The target is a restriction endonuclease type IV Mrr domain-containing protein from Campylobacter.

Target sequence: MNDYLRNKGEVSSRIKPKNKYDWKKAKGNKYEFYIAQFYKNEGYKVYMKGYNEGYQDEGIDLIAYKGKKEMILIQCKNWESGATLSSIKKFVYDCRNYEMKNYKMIRNKQIKKIYCISNEIEIQEINNYIASIKNEIEFLNIPLLK

Starting minibinder sequence: MLSLEEYENMSPEGKKEYLEFLKDQVELFEDVDDIPPDSMDMLEAVKMAIENTDDEEIVRKMKESLEKILENAEKIEPEIIEKIREIISQ

Backbone model:
Amino acid sequence: MNDYLRNKGEVSSRIKPKNKYDWKKAKGNKYEFYIAQFYKNEGYKVYMKGYNEGYQDEGIDLIAYKGKKEMILIQCKNWESGATLSSIKKFVYDCRNYEMKNYKMIRNKQIKKIYCISNEIEIQEINNYIASIKNEIEFLNIPLLK
Amino acid sequence: MLSLEEYENMSPEGKKEYLEFLKDQVELFEDVDDIPPDSMDMLEAVKMAIENTDDEEIVRKMKESLEKILENAEKIEPEIIEKIREIISQ
Repeated sequence: MNDYLRNKGEVSSRIKPKNKYDWKKAKGNKYEFYIAQFYKNEGYKVYMKGYNEGYQDEGIDLIAYKGKKEMILIQCKNWESGATLSSIKKFVYDCRNYEMKNYKMIRNKQIKKIYCISNEIEIQEINNYIASIKNEIEFLNIPLLK
Repeated sequence: MLSLEEYENMSPEGKKEYLEFLKDQVELFEDVDDIPPDSMDMLEAVKMAIENTDDEEIVRKMKESLEKILENAEKIEPEIIEKIREIISQ
């Protein structure tokens, strides 16, 4: 047993594990960066608000910009249990607070607000709520591809 | 954000990717009216990266962005301004 592992150890030393350290995944940020790349591929510049600001305000994780007029406020959830109605309501509240705080900047913007989740769970209660607020936000499922 | 130890343990490709990420994020702050530069943690990461890279081109580009940000200093928190000046001066 151990002799086989020791021989594998000699081969493994050629595969330098440090070369595969993924700084994007180190603290559970994998989904945020995955979604950021998704929007970069669509031509957006993406500010990693949650990552850069230390997650003290967990309401908005990304802000995506395209040109001078397009802005998207994004929350990213990689939850096994899926979204909850309370988390959706919190996102709506956090986006409204962001808009109030940044009124001068956003008044010339076309703002989209996207709650993005990795799991394919649709919840009727959430869809009903979003409809009741006239689709002020969008609920979007983008699976984390492996 | 990465500590110095985490940064130093990356491959050259990983370090370049992280530096490009930091540069791209700093460049967003040039439009202060769109994204105010108020992340001290990010600026500390920028400082660490500039101090520990041989890539003079990316350092120059990041400092250029930081200087542009300072053109709007009256719109930025004083402690953030002081950190930016510290980074540029090193």

All structures and binding outcomes reported here are computed predictions, not measurements.

The first candidate changes binder glutamine 25 to asparagine, and contact with the target should weaken sharply. Gln25 hydrogen-bonds to the backbone of target Val46 and Met48 and to Asn52, while resting against Tyr47 and Met48. With asparagine, no reliable complex is obtained. The amide is retained but sits on a side chain one carbon shorter, probably too short to reach these partners.

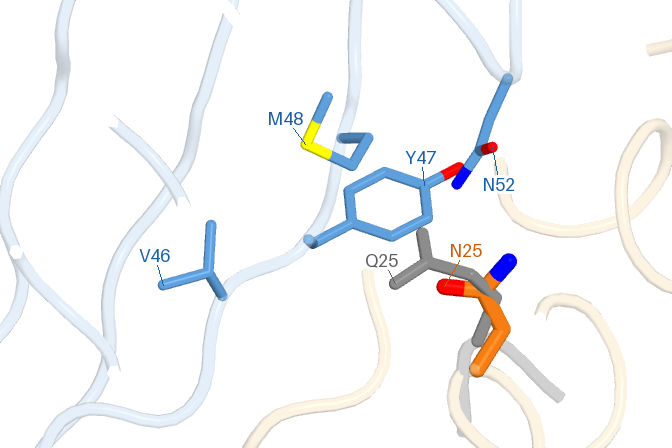
Glutamine 25 to asparagine near target Val46, Tyr47, Met48 and Asn52, with the old side chain gray, the new one orange and target residues blue. Dashes in these pictures mark polar contacts in a single prediction; the discussion ignores those that don't recur across predictions.

The next mutation is asparagine 9 to aspartate, and predicted affinity holds about steady. Neither residue at this position in the binder's first helix makes a lasting contact with the target, which may explain why the added charge matters little.

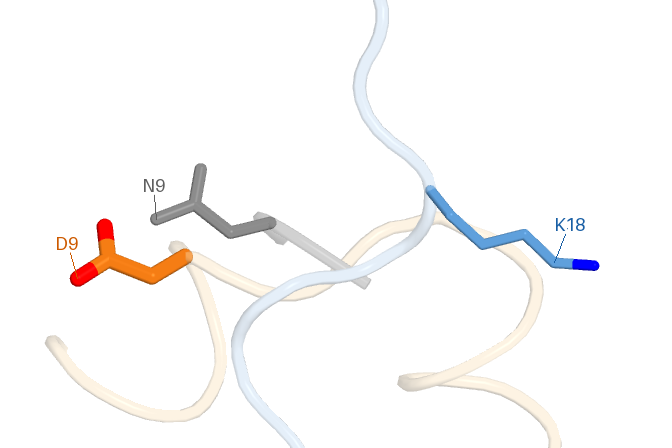
Asparagine 9 to aspartate, with target Lys18.

A candidate combining methionine 1 to tyrosine with leucine 28 to serine is predicted to associate less readily than the running best. Met1 lies against target Tyr51 and Asn52, and Leu28, in the second helix, against target Lys45 and Tyr47. Neither replacement keeps a stable contact, the binder shifts, and its Met42 leaves target Asn52. Either mutation could be responsible.

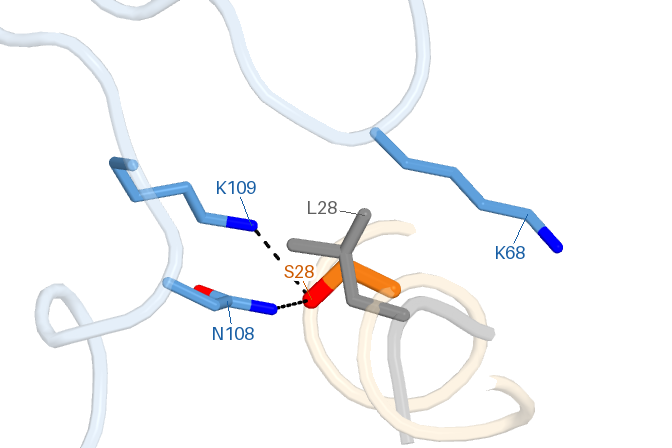
Leucine 28 to serine, with the old binder laid onto the new pose near target Lys68, Asn108 and Lys109.

When leucine 28 to aspartate and isoleucine 35 to alanine are applied together, contact with the target should weaken greatly. Leu28 covers target Lys45 and Tyr47, and the loop residue Ile35 covers target Tyr47 and Tyr65. The variant has no dependable binding pose. Both mutations remove nonpolar surface from the target's strands, but their effects cannot be separated here.

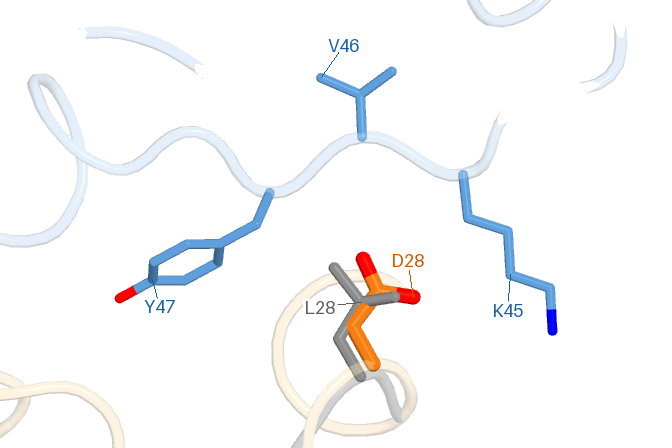
Leucine 28 to aspartate, laid onto the earlier design's pose near target Lys45, Val46 and Tyr47.

With phenylalanine 21 changed to valine, predicted affinity falls steeply. The Phe21 ring projects from the second helix into a hydrophobic cluster of target Trp23, Phe33, Met48 and Tyr51. The valine variant cannot be placed with confidence, which suggests that a small branched side chain leaves too much of this site unfilled.

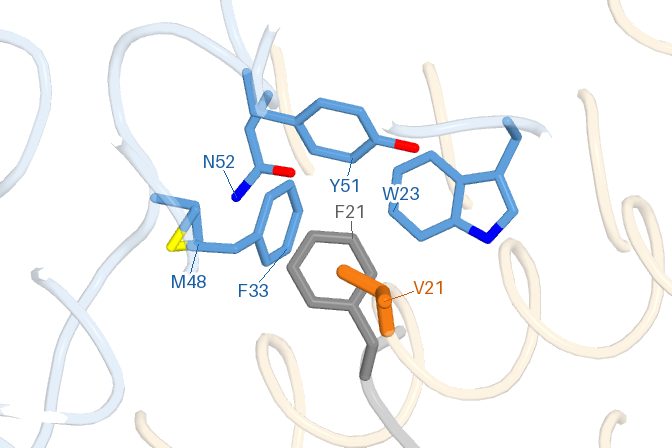
Phenylalanine 21 to valine, with target Trp23, Phe33, Met48, Tyr51 and Asn52.

The aspartate 34 to leucine candidate is expected to associate more readily than the running best. In the loop after the second helix, Asp34 forms a salt bridge with target Lys109 and a backbone hydrogen bond to Tyr65. Leucine gives these up and packs against Tyr65. Binder Pro36 also gains contact with target Met105, while binder Glu17 loses its hydrogen bond to Trp23. Nonpolar packing appears to be worth more here than a salt bridge that must compete with water. This candidate becomes the running best.

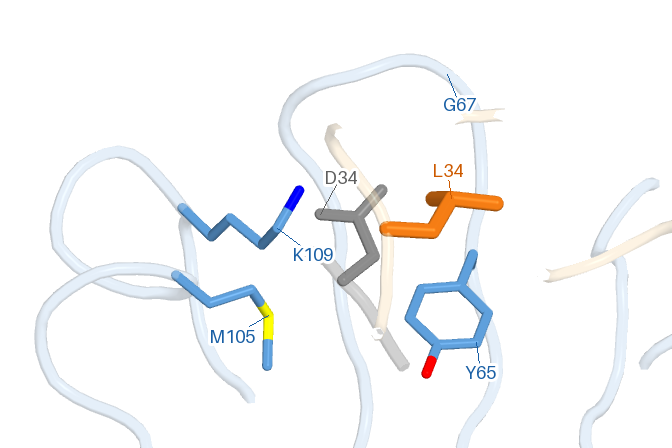
Aspartate 34 to leucine, with target Tyr65, Gly67, Met105 and Lys109.

When phenylalanine 21 to leucine is applied, contact with the target should weaken markedly. Leucine still touches target Trp23 and Tyr51 but no longer reaches Phe33 or Met48. The binder shifts, gaining contacts with Tyr51 but losing others, including the salt bridge from its Glu17 to target Lys24. Hydrophobicity alone seems insufficient without the ring's size and flat shape.

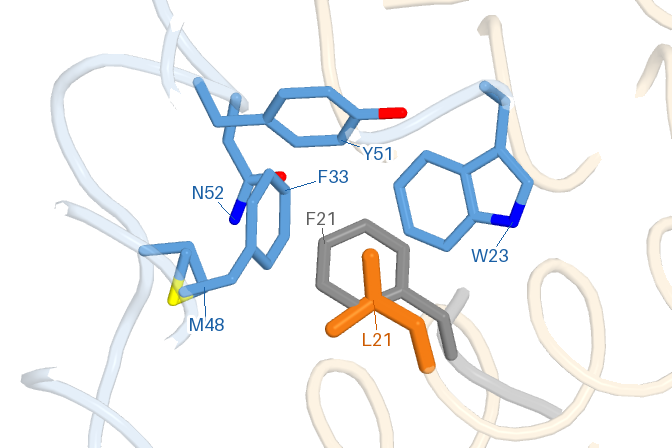
Phenylalanine 21 to leucine, with target Trp23, Phe33, Met48, Tyr51 and Asn52.

The next candidate pairs asparagine 9 to glycine with isoleucine 35 to valine, and its predicted affinity is about unchanged. Position 9 has no persistent contact before or after. In the running best, Ile35 touches target Ile63, Tyr65, Met71 and Met105, whereas valine settles against Tyr47 and Tyr65. A slightly smaller branched side chain apparently still serves in this pairing. Neither mutation is carried forward.

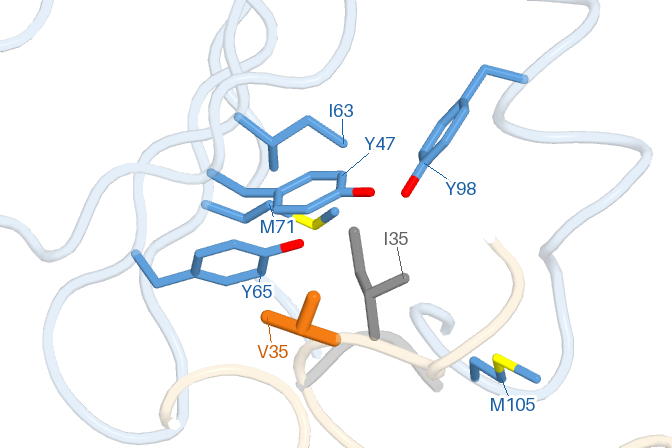
Isoleucine 35 to valine, with target Tyr47, Ile63, Tyr65, Met71, Tyr98 and Met105.

Methionine 1 to leucine together with phenylalanine 21 to valine gives a candidate predicted to associate far less readily. Met1 had touched target Tyr51 and Asn52, and Phe21 had filled the cluster around target Trp23, but now no credible complex emerges. Valine 21 alone had the same effect earlier, so little can be learned about leucine 1.

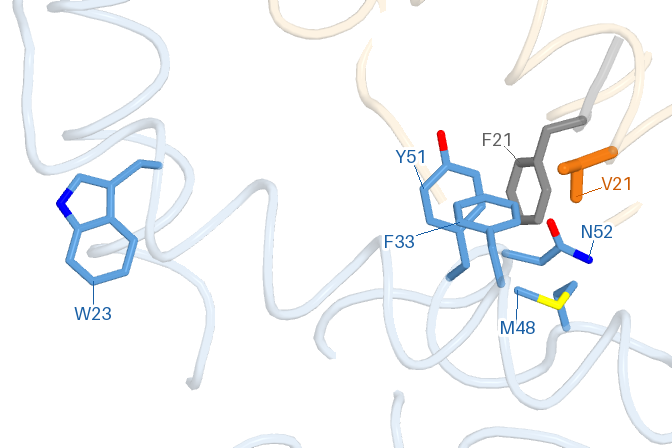
Phenylalanine 21 to valine in the double mutant, with target Trp23, Phe33, Met48, Tyr51 and Asn52.

When leucine 2 to phenylalanine and leucine 28 to alanine are applied, contact with the target should weaken. Leu2 touches target Trp23, and the larger ring extends this to target Tyr21 and Lys27. Alanine, however, only grazes the Lys45 and Tyr47 surface that Leu28 covered. Binder Asp31 gains a salt bridge with Lys45, while Glu17 loses its bridge with target Lys24. Lost packing at position 28 is a plausible cause, though the pair does not isolate it.

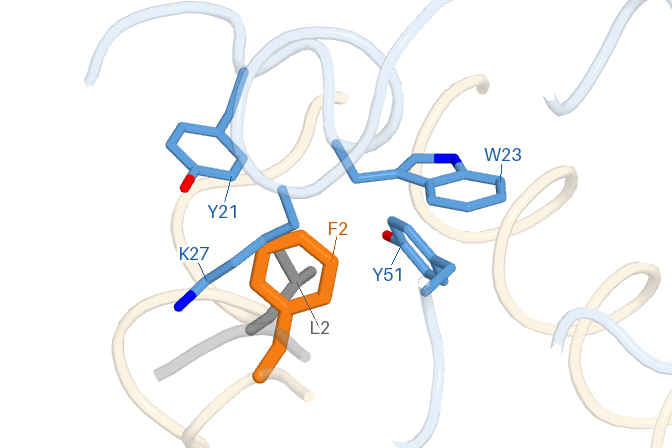
Leucine 2 to phenylalanine, with target Tyr21, Trp23, Lys27 and Tyr51.

The binder is next modified by tyrosine 18 to phenylalanine and leucine 34 to isoleucine, and its predicted affinity rises substantially. Tyr18, in the second helix, contacts target Trp23, and phenylalanine contacts both Trp23 and Tyr51. Ile34 keeps leucine's packing against target Tyr65. Binder Met1 leaves Tyr51 and Asn52, and Leu2 leaves Trp23. In exchange, binder Glu6 packs against target Tyr21, Asn9 forms a backbone-to-backbone hydrogen bond with it, and the Gly14 backbone bonds to Trp23. Removing the hydroxyl may let the ring sit better among the target's aromatics, but neither mutation can be credited alone. Both are carried forward in the new running best.

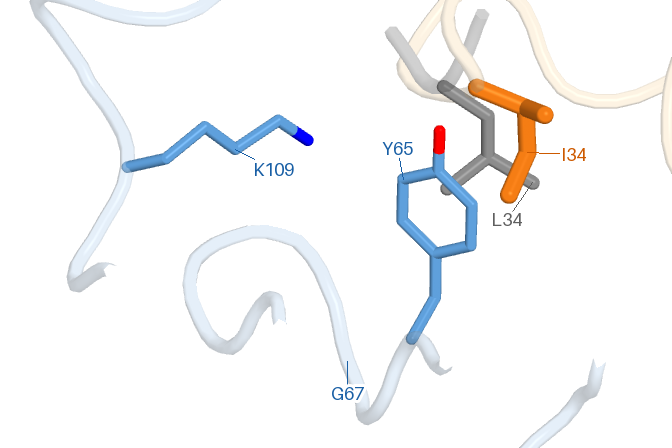
Leucine 34 to isoleucine, with target Tyr65, Gly67 and Lys109.

The candidate with leucine 28 to aspartate alone is expected to associate much less readily than the running best. Packing against target Lys45 and Tyr47 gives way to an unresolved pose. Although a lysine is nearby, the site probably needs a nonpolar partner for that lysine's carbon chain and the tyrosine ring. This also fits the candidates carrying serine or alanine here.

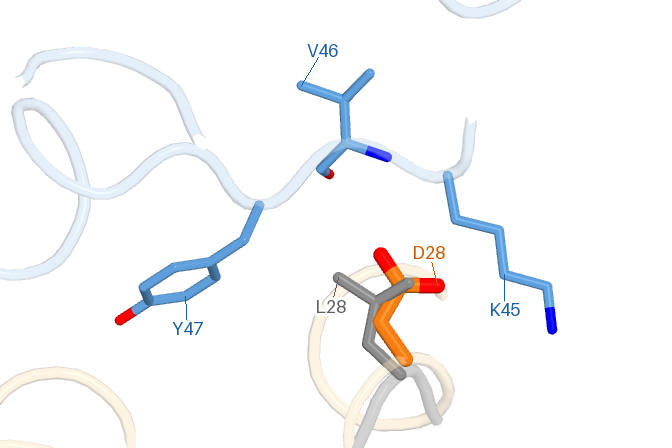
Leucine 28 to aspartate, laid onto the earlier design's pose near target Lys45, Val46 and Tyr47.

When glutamine 25 to asparagine is applied to the current running best, contact with the target should weaken severely. Gln25 still bonds to target Val46, Met48 and Asn52, and shortening it again leaves no trustworthy pose. The gains elsewhere do not appear to make this network dispensable.

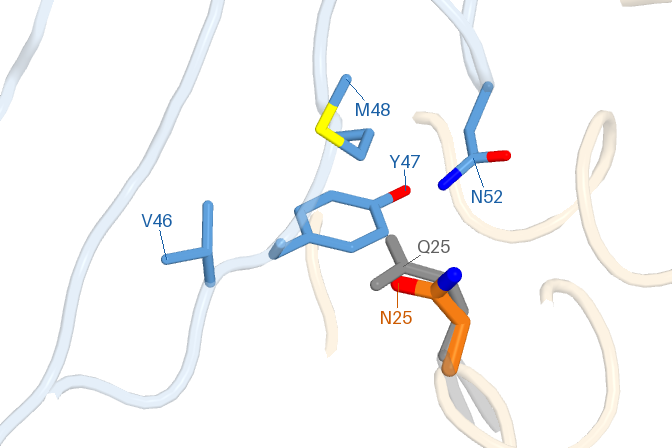
Glutamine 25 to asparagine, laid onto the earlier design's pose near target Val46, Tyr47, Met48 and Asn52.

With phenylalanine 21 to isoleucine and isoleucine 34 to valine, predicted affinity drops sharply. Ile21 retains target Phe33 and Tyr51 but loses Trp23 and Met48. Val34 trades packing on target Tyr65 for contact with Gly67 and a backbone hydrogen bond to Lys109. The binder shifts, and its Leu2 and Glu6 leave target Tyr21. The result matches the other aliphatic replacements of Phe21, although valine 34 may contribute.

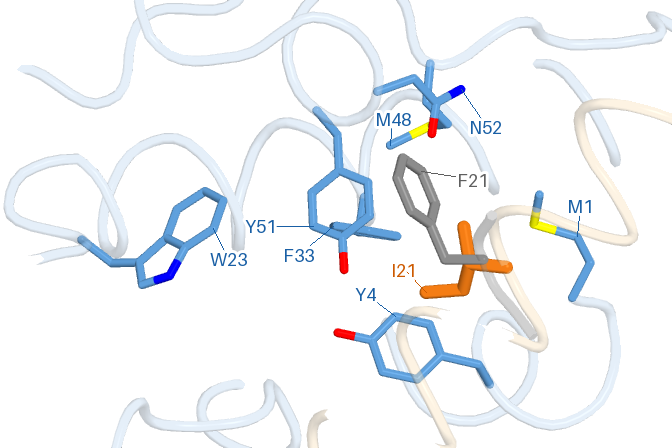
Phenylalanine 21 to isoleucine, with target Met1, Tyr4, Trp23, Phe33, Met48, Tyr51 and Asn52.

The isoleucine 35 to alanine candidate is predicted to associate far less readily. Ile35 now sits among target Met71, Tyr98, Asn102, Met105 and Ile106, with its backbone bonded to Tyr65. Alanine merely brushes Tyr65, and binder Pro37 and Asp38 lose contacts with target Tyr47 and Glu53, respectively. Since valine was tolerated in an earlier design, a branched nonpolar side chain probably anchors this loop in a way that a methyl group cannot.

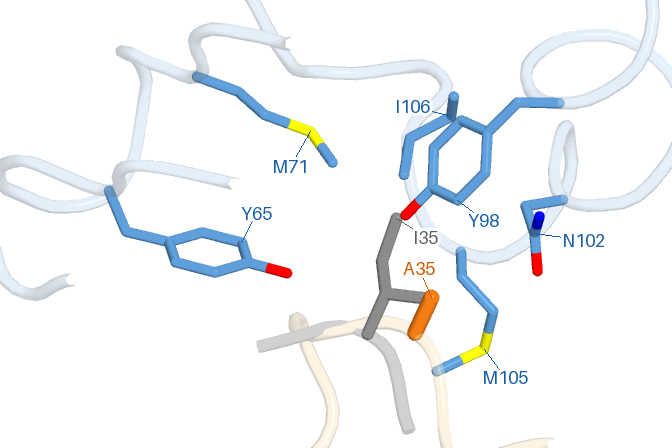
Isoleucine 35 to alanine, with target Tyr65, Met71, Tyr98, Asn102, Met105 and Ile106.

When glutamate 17 to arginine and serine 39 to phenylalanine are applied, contact with the target should weaken considerably. Glu17 packs against target Trp23 and Lys24 and forms a salt bridge with the latter, whereas arginine holds no steady contact. Ser39 hardly reaches target Glu53, and phenylalanine instead meets target Tyr93 as the binder adopts a different pose. Charge reversal beside Lys24 or added bulk in the loop could each cause this.

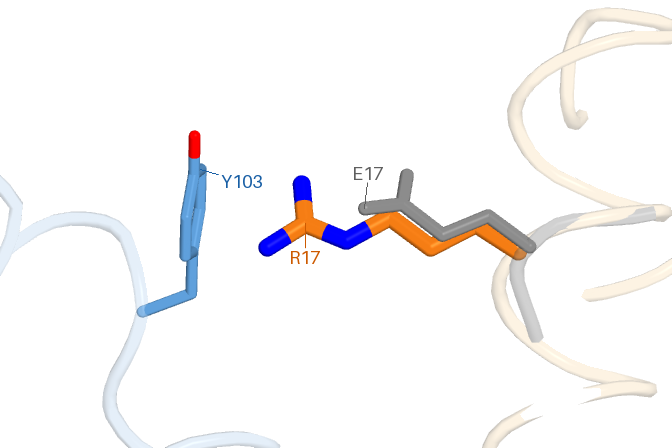
Glutamate 17 to arginine, with the old binder laid onto the new pose near target Tyr103.

The best design overall differs from the start by tyrosine 18 to phenylalanine and aspartate 34 to isoleucine. It is predicted to bind far better than the start, with a confidently modelled interface.

Final sequence: MLSLEEYENMSPEGKKEFLEFLKDQVELFEDVDIIPPDSMDMLEAVKMAIENTDDEEIVRKMKESLEKILENAEKIEPEIIEKIREIISQ

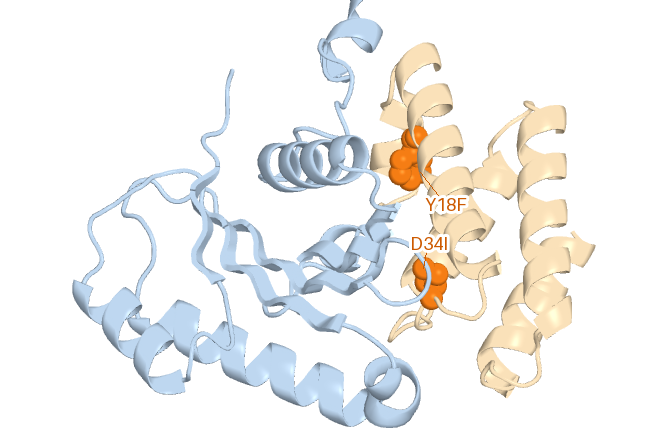
The final complex, with the target pale blue, the binder pale orange and the side chains that differ from the start as orange spheres.

The predictions favor a binder whose second helix and following loop carry the interface. Position 21 needs phenylalanine against target Trp23, Phe33, Met48 and Tyr51. Position 25 needs glutamine's reach to the target's strand backbone and Asn52. Position 28 favors leucine over target Lys45 and Tyr47, and position 35 a branched hydrophobic residue, with isoleucine reaching target Met71 and the helix bearing Met105. Position 34 prefers a nonpolar side chain against target Tyr65. Isoleucine there, phenylalanine at 18 and retaining the glutamate at 17 are each supported only by paired mutations, while position 9 tolerates the changes tried. The predictions argue against aliphatic residues at 21, a shorter amide at 25, small or acidic residues at 28 and alanine at 35.